# Swaps in a nanobody against 5-carboxymethyl-2-hydroxymuconate isomerase

The target is 5-carboxymethyl-2-hydroxymuconate isomerase from Silvimonas.

Target sequence: MPNVTLQYTANLAHQFDPAALLARVHQAFADTGEFAMADVKGRAFQIDTFQVGLNEAPEKSFVHVTVATMTTRSAELKQRLGKAIVAVLQDTFRSQFDEITCQLRVEIVPIDPAFYFAG

Starting nanobody, numbered sequentially along the chain: QVQLVESVGGLVQPGDSLRLSCAASGPDFDSYSMAWFRQVPGKEREFVSHINKGGRTYYADSVEGRFTISRDSAKRTVYLQMNTLAPEDTAAYYCAARAPGGVLIRPPENYDSWGQGTLVTVSS

Modelled complex:
Amino acid sequence: MPNVTLQYTANLAHQFDPAALLARVHQAFADTGEFAMADVKGRAFQIDTFQVGLNEAPEKSFVHVTVATMTTRSAELKQRLGKAIVAVLQDTFRSQFDEITCQLRVEIVPIDPAFYFAG
Amino acid sequence: QVQLVESVGGLVQPGDSLRLSCAASGPDFDSYSMAWFRQVPGKEREFVSHINKGGRTYYADSVEGRFTISRDSAKRTVYLQMNTLAPEDTAAYYCAARAPGGVLIRPPENYDSWGQGTLVTVSS
């Protein structure tokens, strides 16, 4: 059920391995002990058309992880998970990319159980 | 830890092609990501290409379209096919390997195992 979406700007496409990053993010879910890991599904999208603010400098980039999870999950769990995922992004990118050129963001969004259907 | 041995490089003319190979020994070849780097004396090692364990490939801008990285699990070997060689491609070429979990592909410090390097010279 948790849906993990990794989006990254195309100017990062030859800088990192998205499959390896998804594996690290999925490990953060496993480390909580709160998820059946077969239900955690990650996907990555390269963003070919993007803009950061009003600056069109070609080095501006971002990595955005969106976690969609049920509204029934506690705020404490979501806070712990979000901070863990931010730490994964920071541990990955900050050695080569600073905050000015590469923004790292994590967003947790709600899923209403009444409108989530499994096949 | 995997041990890596590159093929013999060579002296070639501009426009020529050359294929390098890197034989890996040790356990778990299929779980490693593999890369090629190159180094001109007096400069830092420069990323050339990377192939992850699933076969997805990545290239430095300066070589994309001219170089192709590939891997062969049965032979436990990584290749670098270098086409349309130019004098600026002259360097010592190094094969590198990384255990699973590494995410950034360009910094040389992210690679655990290295070959001894092989010289490729493209004459002017």

All structures and binding outcomes here are computer predictions, not measurements.

1. For binding to the target, the paired swaps Y58->L and L104->Y are predicted to be very harmful. The comparison is with the template, the best design so far, which for now is the starting nanobody. There, binder Y58 in the CDR2 loop rests against target H14 and hydrogen-bonds to target D17, while binder L104 in CDR3 lies against target T92, F93 and Q96. The swaps remove a ring and a hydroxyl from one site and add them to the other. The variant cannot be placed reliably on the target, so its contacts are unknown, and either swap could be responsible.

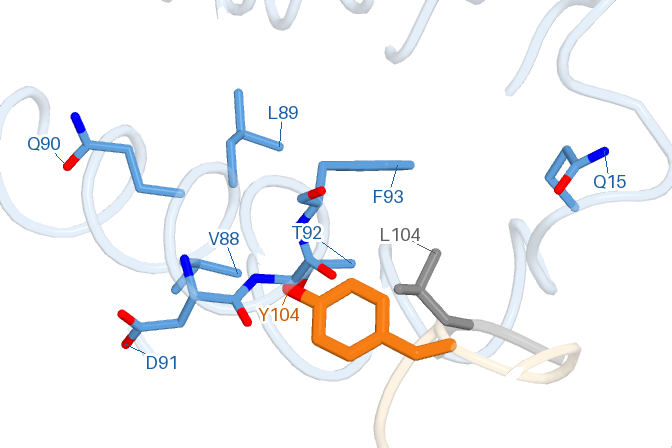
Binder L104->Y, laid onto the template's pose, with the old side chain gray, the new one orange and target residues, including Q15, T92 and F93, blue. These views use one predicted model apiece and draw its polar contacts as dashes; the description keeps to bonds found in a majority of the models.

2. Y58->E with I105->L gives a much worse predicted binder. In the template, binder I105 lies along target H14, Q15 and F16, and its backbone hydrogen-bonds to that of Q15. Leucine has the same size but branches farther from the backbone, which might disturb this fit. Glutamate at binder position 58 would also bring a negative charge near the acidic target D17. Both explanations are inferences, since no dependable bound structure emerges.

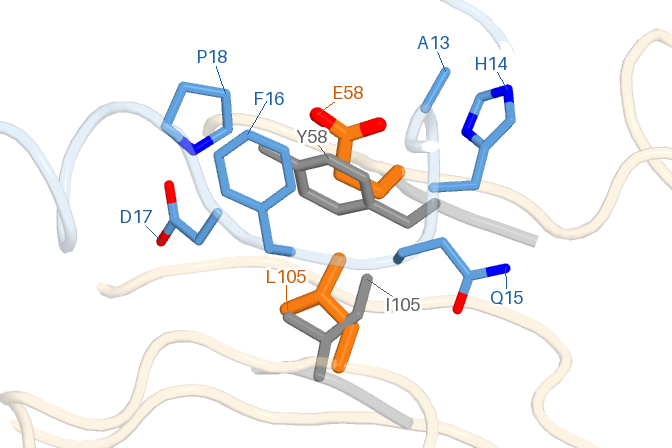
Binder I105->L and Y58->E beside target residues A13 through P18.

3. The predicted effect of I105->F on binding is unfavorable. Binder F105 keeps the contacts with target H14, Q15 and F16, along with the backbone hydrogen bond, and also reaches target D17. Next door, binder L104 gains a contact with target F16. These contacts do not explain the decline, but they show that touching more of the target need not improve a design. The template keeps its isoleucine.

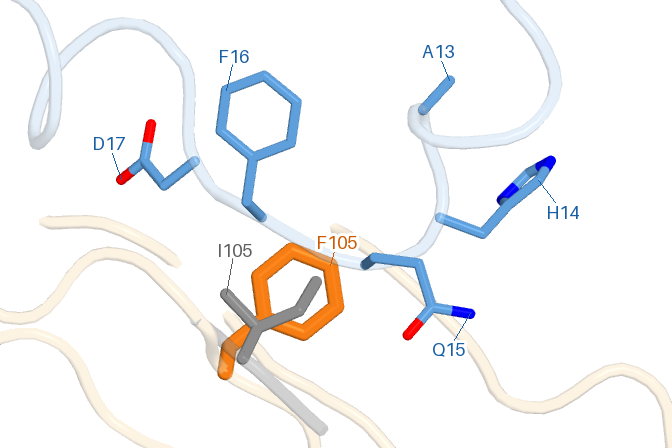
Binder I105->F with target H14, Q15, F16 and D17.

4. For modelled binding, R56->W together with Y58->K is strongly detrimental. In the template, binder R56 only grazes target Y8, P18 and Q46, so tryptophan puts a bulky ring at the edge of the interface. Lysine at binder position 58 might look like a partner for target D17, but it gives up the flat ring that rests on target H14. The variant has no trustworthy placement that would show whether such a charge pair forms.

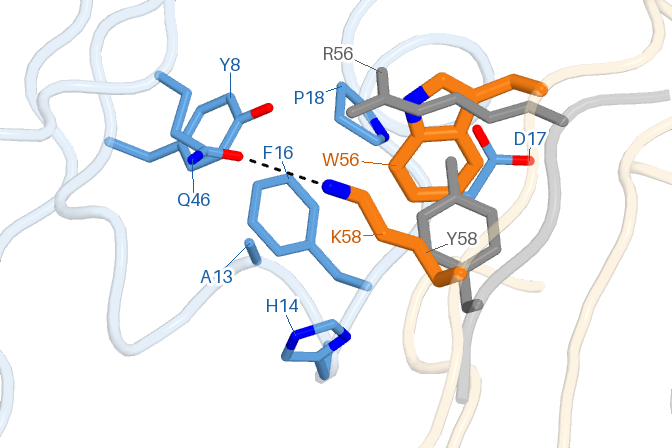
Binder Y58->K and R56->W near target Y8, H14, D17, P18 and Q46.

5. G102->R, L104->V and I105->M: a far weaker binder is expected. Binder G102 makes only glancing contact with target A20 in the template, and arginine adds bulk and charge while restricting the backbone. Valine shortens the side chain that reaches target T92, F93 and Q96, and methionine puts a flexible chain beside target Q15 and F16. The bound arrangement becomes uncertain, and the three effects cannot be separated.

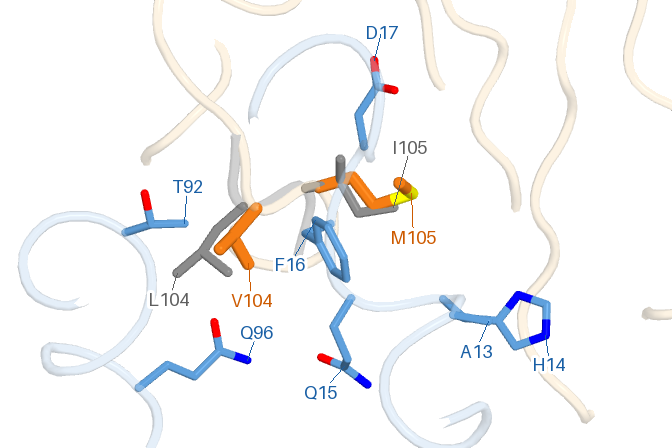
Binder L104->V and I105->M with target H14, Q15, F16, T92 and Q96.

6. For binding, the combination of Y58->F, I105->W and P107->I is computed to be very damaging. Phenylalanine removes the hydroxyl with which binder Y58 can bond to target D17. Tryptophan greatly enlarges binder position 105, where a smaller ring is already unfavorable in round 3. Isoleucine replaces the rigid proline that sits against target Q96. Without a reliable complex or separate tests, this round cannot assign the loss to any one swap.

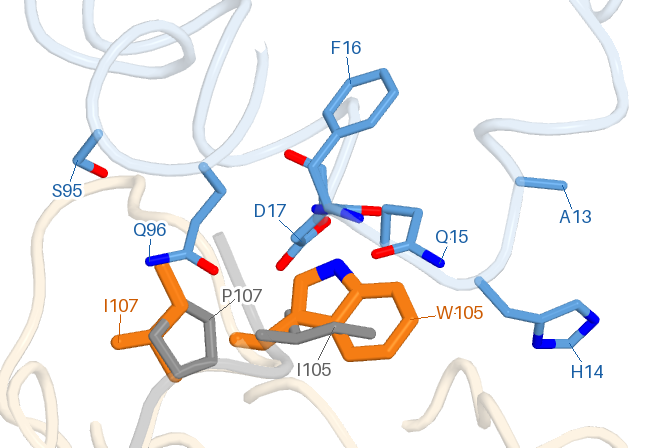
Binder I105->W and P107->I, laid onto the template's pose, with target H14, Q15, F16, S95 and Q96.

7. The expected effect of R56->G plus R106->Y on binding is strongly unfavorable. In the template, binder R106 hydrogen-bonds to the backbone of target H14 and lies against target H14 and Q15. Arginine is a long, flexible hydrogen-bond donor, and a stiff tyrosine may be unable to copy its geometry. Glycine at binder position 56 could also loosen CDR2. The prediction settles on no clear binding mode, leaving both ideas open.

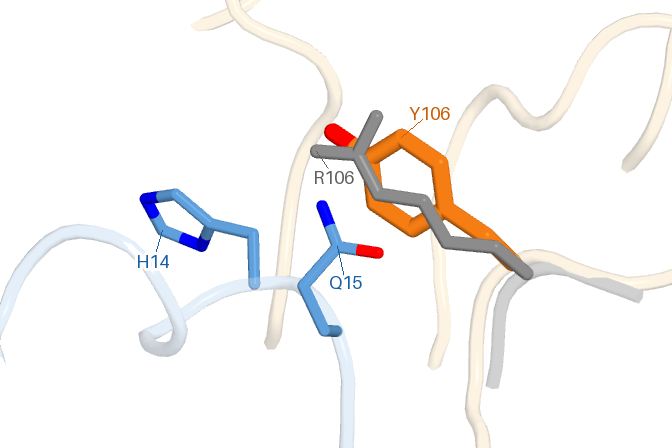
Binder R106->Y next to target H14 and Q15.

8. P107->S makes a worse predicted binder. Binder P107 presses its ring against target Q96, whereas serine forms a hydrogen bond with that residue. Such a bond may gain little, because both partners can already bond to water. Proline also restricts the backbone and may help hold CDR3 in shape, so the trade plausibly loses more than it adds.

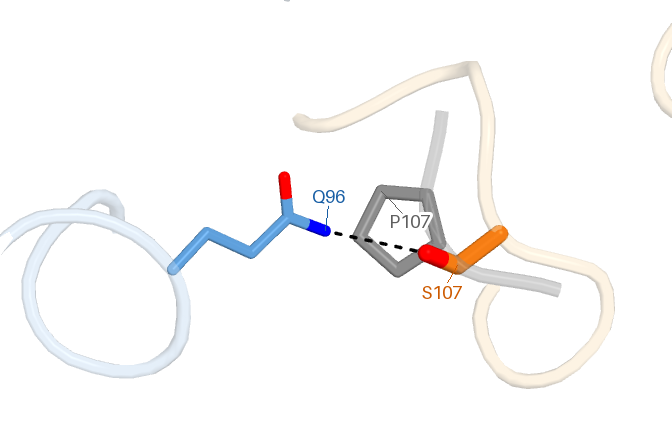
Binder P107->S beside target Q96.

9. For predicted binding, T57->I with R106->M is very harmful. Binder T57 only brushes target H14 in the template, and isoleucine replaces its hydroxyl with hydrocarbon. Methionine keeps much of the length of binder R106 but has no side-chain donor for the backbone of target H14. As in round 7, the complex is no longer modelled with confidence. This suggests that the arginine matters, although a second swap accompanies its removal each time.

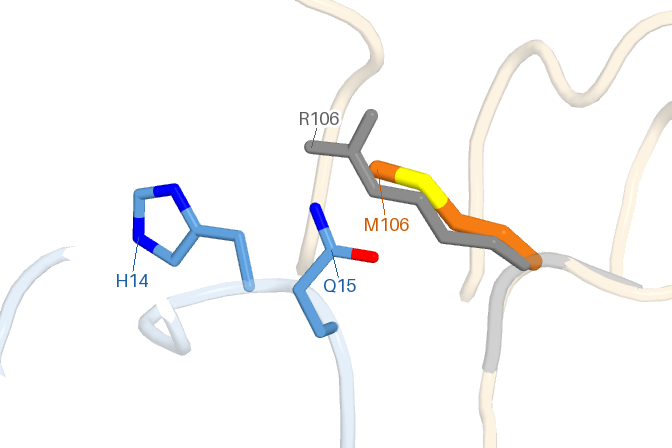
Binder R106->M with target H14 and Q15.

10. The computed effect of L104->F on binding is unfavorable. The larger binder side chain still meets target F93 and Q96 and newly reaches target Q15, F16 and F97, but it leaves target T92. Binder P107 also loses its contact with target Q96. A reasonable reading is that the ring fits only by rearranging a patch that leucine already fills well.

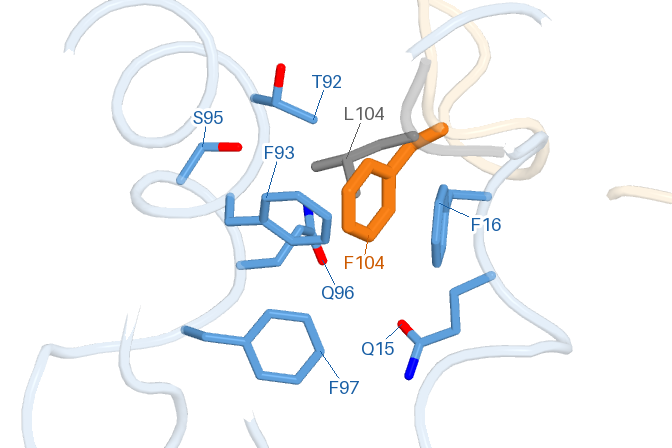
Binder L104->F among target Q15, F16, T92, F93, Q96 and F97.

11. N52->K, V103->L and P107->N: a much poorer binder in the prediction. In the template, binder V103 nestles among target F16, A20, L21 and T92 while its backbone hydrogen-bonds to that of target D17. Leucine may be too long for this largely nonpolar hollow. The other swaps replace binder N52, which also bonds to target D17, and the proline that round 8 favors. No credible bound structure is available to distinguish these causes.

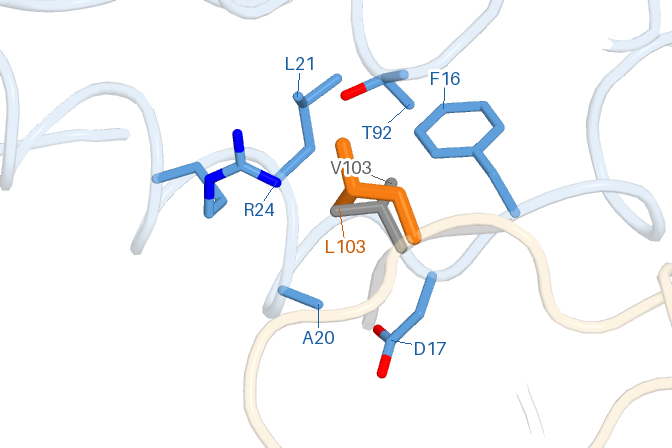
Binder V103->L, laid onto the template's pose, with target F16, D17, A20, L21 and T92.

12. For binding to the target, N52->H is predicted to be severely harmful. Binder N52 both touches and hydrogen-bonds to target D17, and this swap alone is enough to leave the nanobody without a reliable placement. Histidine can form hydrogen bonds too, but its ring is bulkier and presents its donors differently. The site therefore seems to depend on the size and geometry of the small amide. The starting nanobody is still the template.

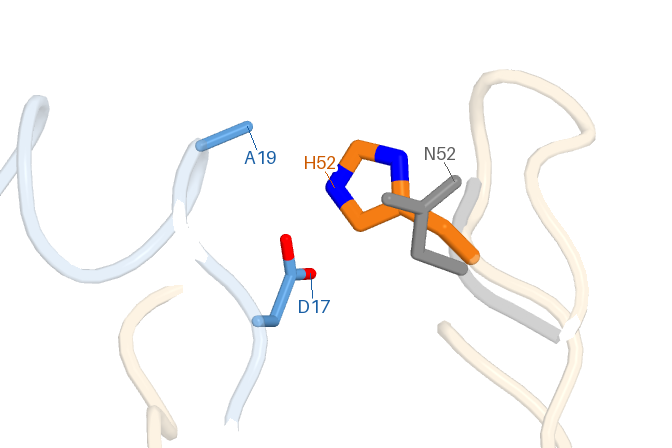
Binder N52->H near target D17 and A19.

13. The predicted effect of Y58->F on binding is favorable. Binder position 58 gives up its hydrogen bond to target D17 and its contact with target H14, and the ring now lies against target D17 and P18. Binder R56 also settles against target P18. Losing the hydroxyl may free the ring to find a better seat. The same swap is part of round 6, so the loss there probably comes from its companions or from the combination. F58 is carried into the new template.

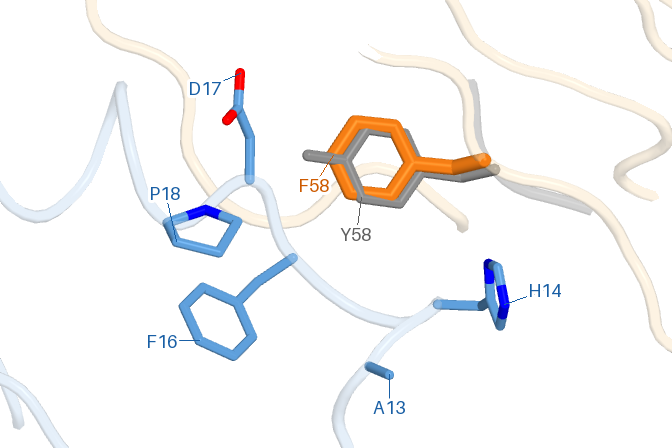
Binder Y58->F with target H14, F16, D17 and P18.

14. Y32->R, S33->G and G101->R together yield a better predicted binder. Binder positions 32 and 33, in CDR1, have no persistent contact with the target before or after. Binder G101 only skims target R24, whereas R101 lies against it and makes a backbone hydrogen bond with it, despite bringing like charges close together. Elsewhere, binder R98 now meets target D17 in a salt bridge, a close pairing of opposite charges, and binder I105 also touches D17. The benefit may thus be partly indirect, through a shift in the loops, and no single swap can be credited. All three enter the template.

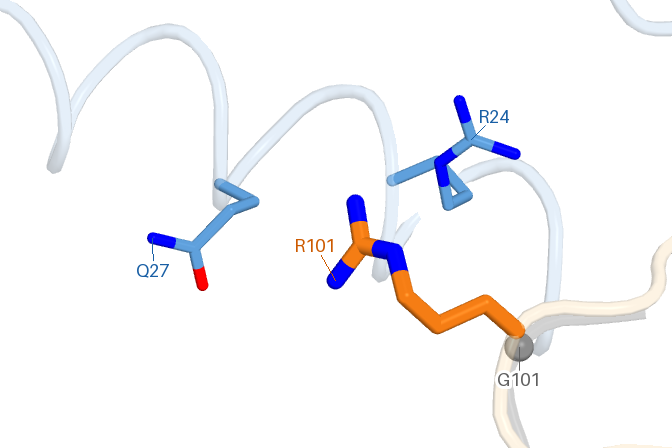
Binder G101->R beside target R24 and Q27.

15. For modelled binding, G102->D, L104->I and R106->F are jointly very harmful. Aspartate adds a charge where binder G102 lightly touches target A20. Isoleucine changes the branching of the side chain facing target T92, F93 and Q96, and the phenylalanine ring cannot hydrogen-bond to the backbone of target H14. The variant has no convincing position on the target. The result again fits a need for binder R106 without isolating it, and the template is unchanged.

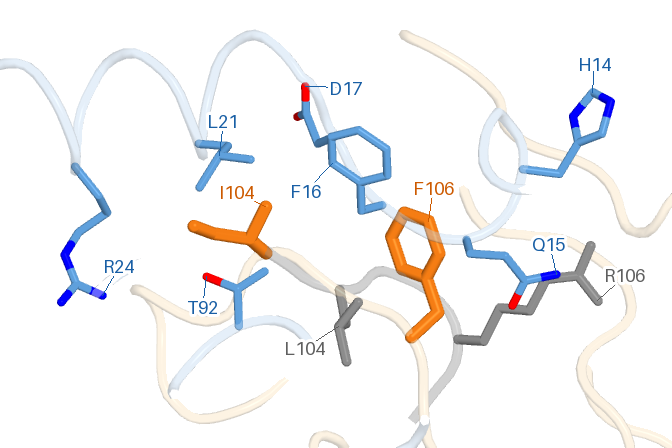
Binder L104->I and R106->F with target H14, Q15, F16 and T92.

16. The expected effect of F58->W with G102->A on binding is favorable. Where binder F58 touches target D17 and P18, W58 covers target H14, F16 and D17 and hydrogen-bonds to the target backbone at A13 and F16. Tryptophan offers a broad ring with an NH donor, which appears well suited to this loop. Binder A102, like the glycine before it, scarcely reaches target A20. Some contacts go: binder R56 loses a hydrogen bond to target Y8, binder Y59 loses its backbone hydrogen bond to target H14, and binder I105 no longer rests on H14. The contacts point toward the tryptophan, but neither swap is tested alone. Both are kept.

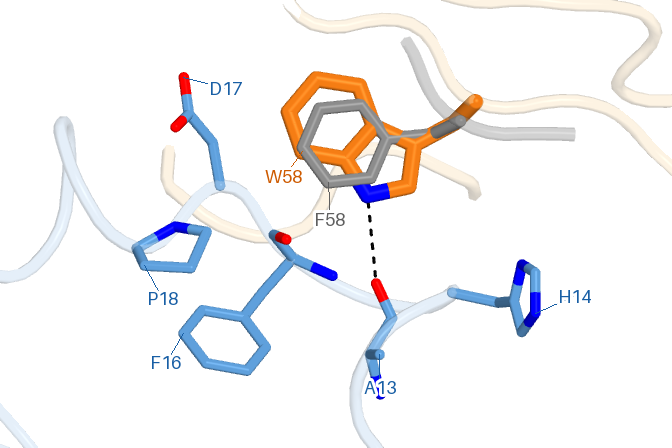
Binder F58->W with target A13, H14, F16, D17 and P18.

The best design overall comes from round 16. Relative to the start, it carries Y32->R, S33->G, Y58->W, G101->R and G102->A. It is predicted to bind far better than the starting nanobody, and its interface is modelled with confidence.

Final sequence: QVQLVESVGGLVQPGDSLRLSCAASGPDFDSRGMAWFRQVPGKEREFVSHINKGGRTWYADSVEGRFTISRDSAKRTVYLQMNTLAPEDTAAYYCAARAPRAVLIRPPENYDSWGQGTLVTVSS

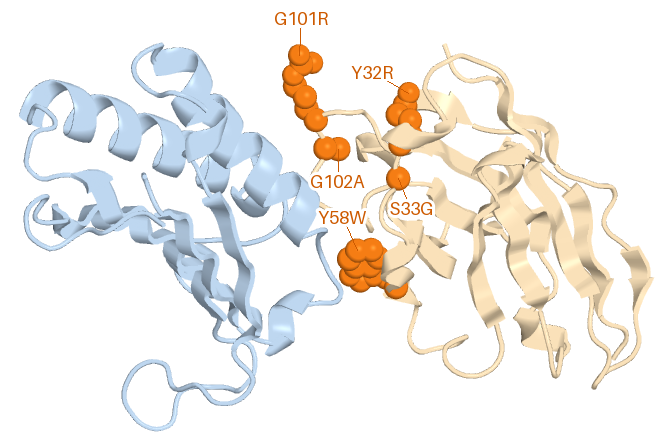
The whole final complex, with the target pale blue, the binder pale orange and the side chains that differ from the start shown as orange spheres.

The predictions favor a binder that grips the target stretch from A13 to P18, especially D17. Around that aspartate, they favor a small amide at binder position 52, a salt bridge from binder R98 and an aromatic ring at binder position 58. Phenylalanine does better there than tyrosine, and the best design has tryptophan, introduced together with binder A102. At the edges, binder R56 rests on target P18 and binder R101 on target R24, though R101 is supported only in combination with binder R32 and G33.

Along the binder's CDR3, the predictions favor modest aliphatic side chains. V103 fills the hollow by target F16 and L21, L104 meets target T92, F93 and Q96, and I105 lies on target F16. Binder V103 and I105 also pair their backbones with target D17 and Q15, respectively. Binder R106 supplies a hydrogen bond to the backbone of target H14, and binder P107 sets a rigid ring against target Q96.

The clearest swaps to avoid in the binder, each predicted to weaken binding on its own, are histidine at 52, phenylalanine at 104 or 105, and serine at 107. Nonaromatic residues at 58, leucine at 103 and replacements for R106 also fare badly, but only alongside other swaps, so those cautions are less certain.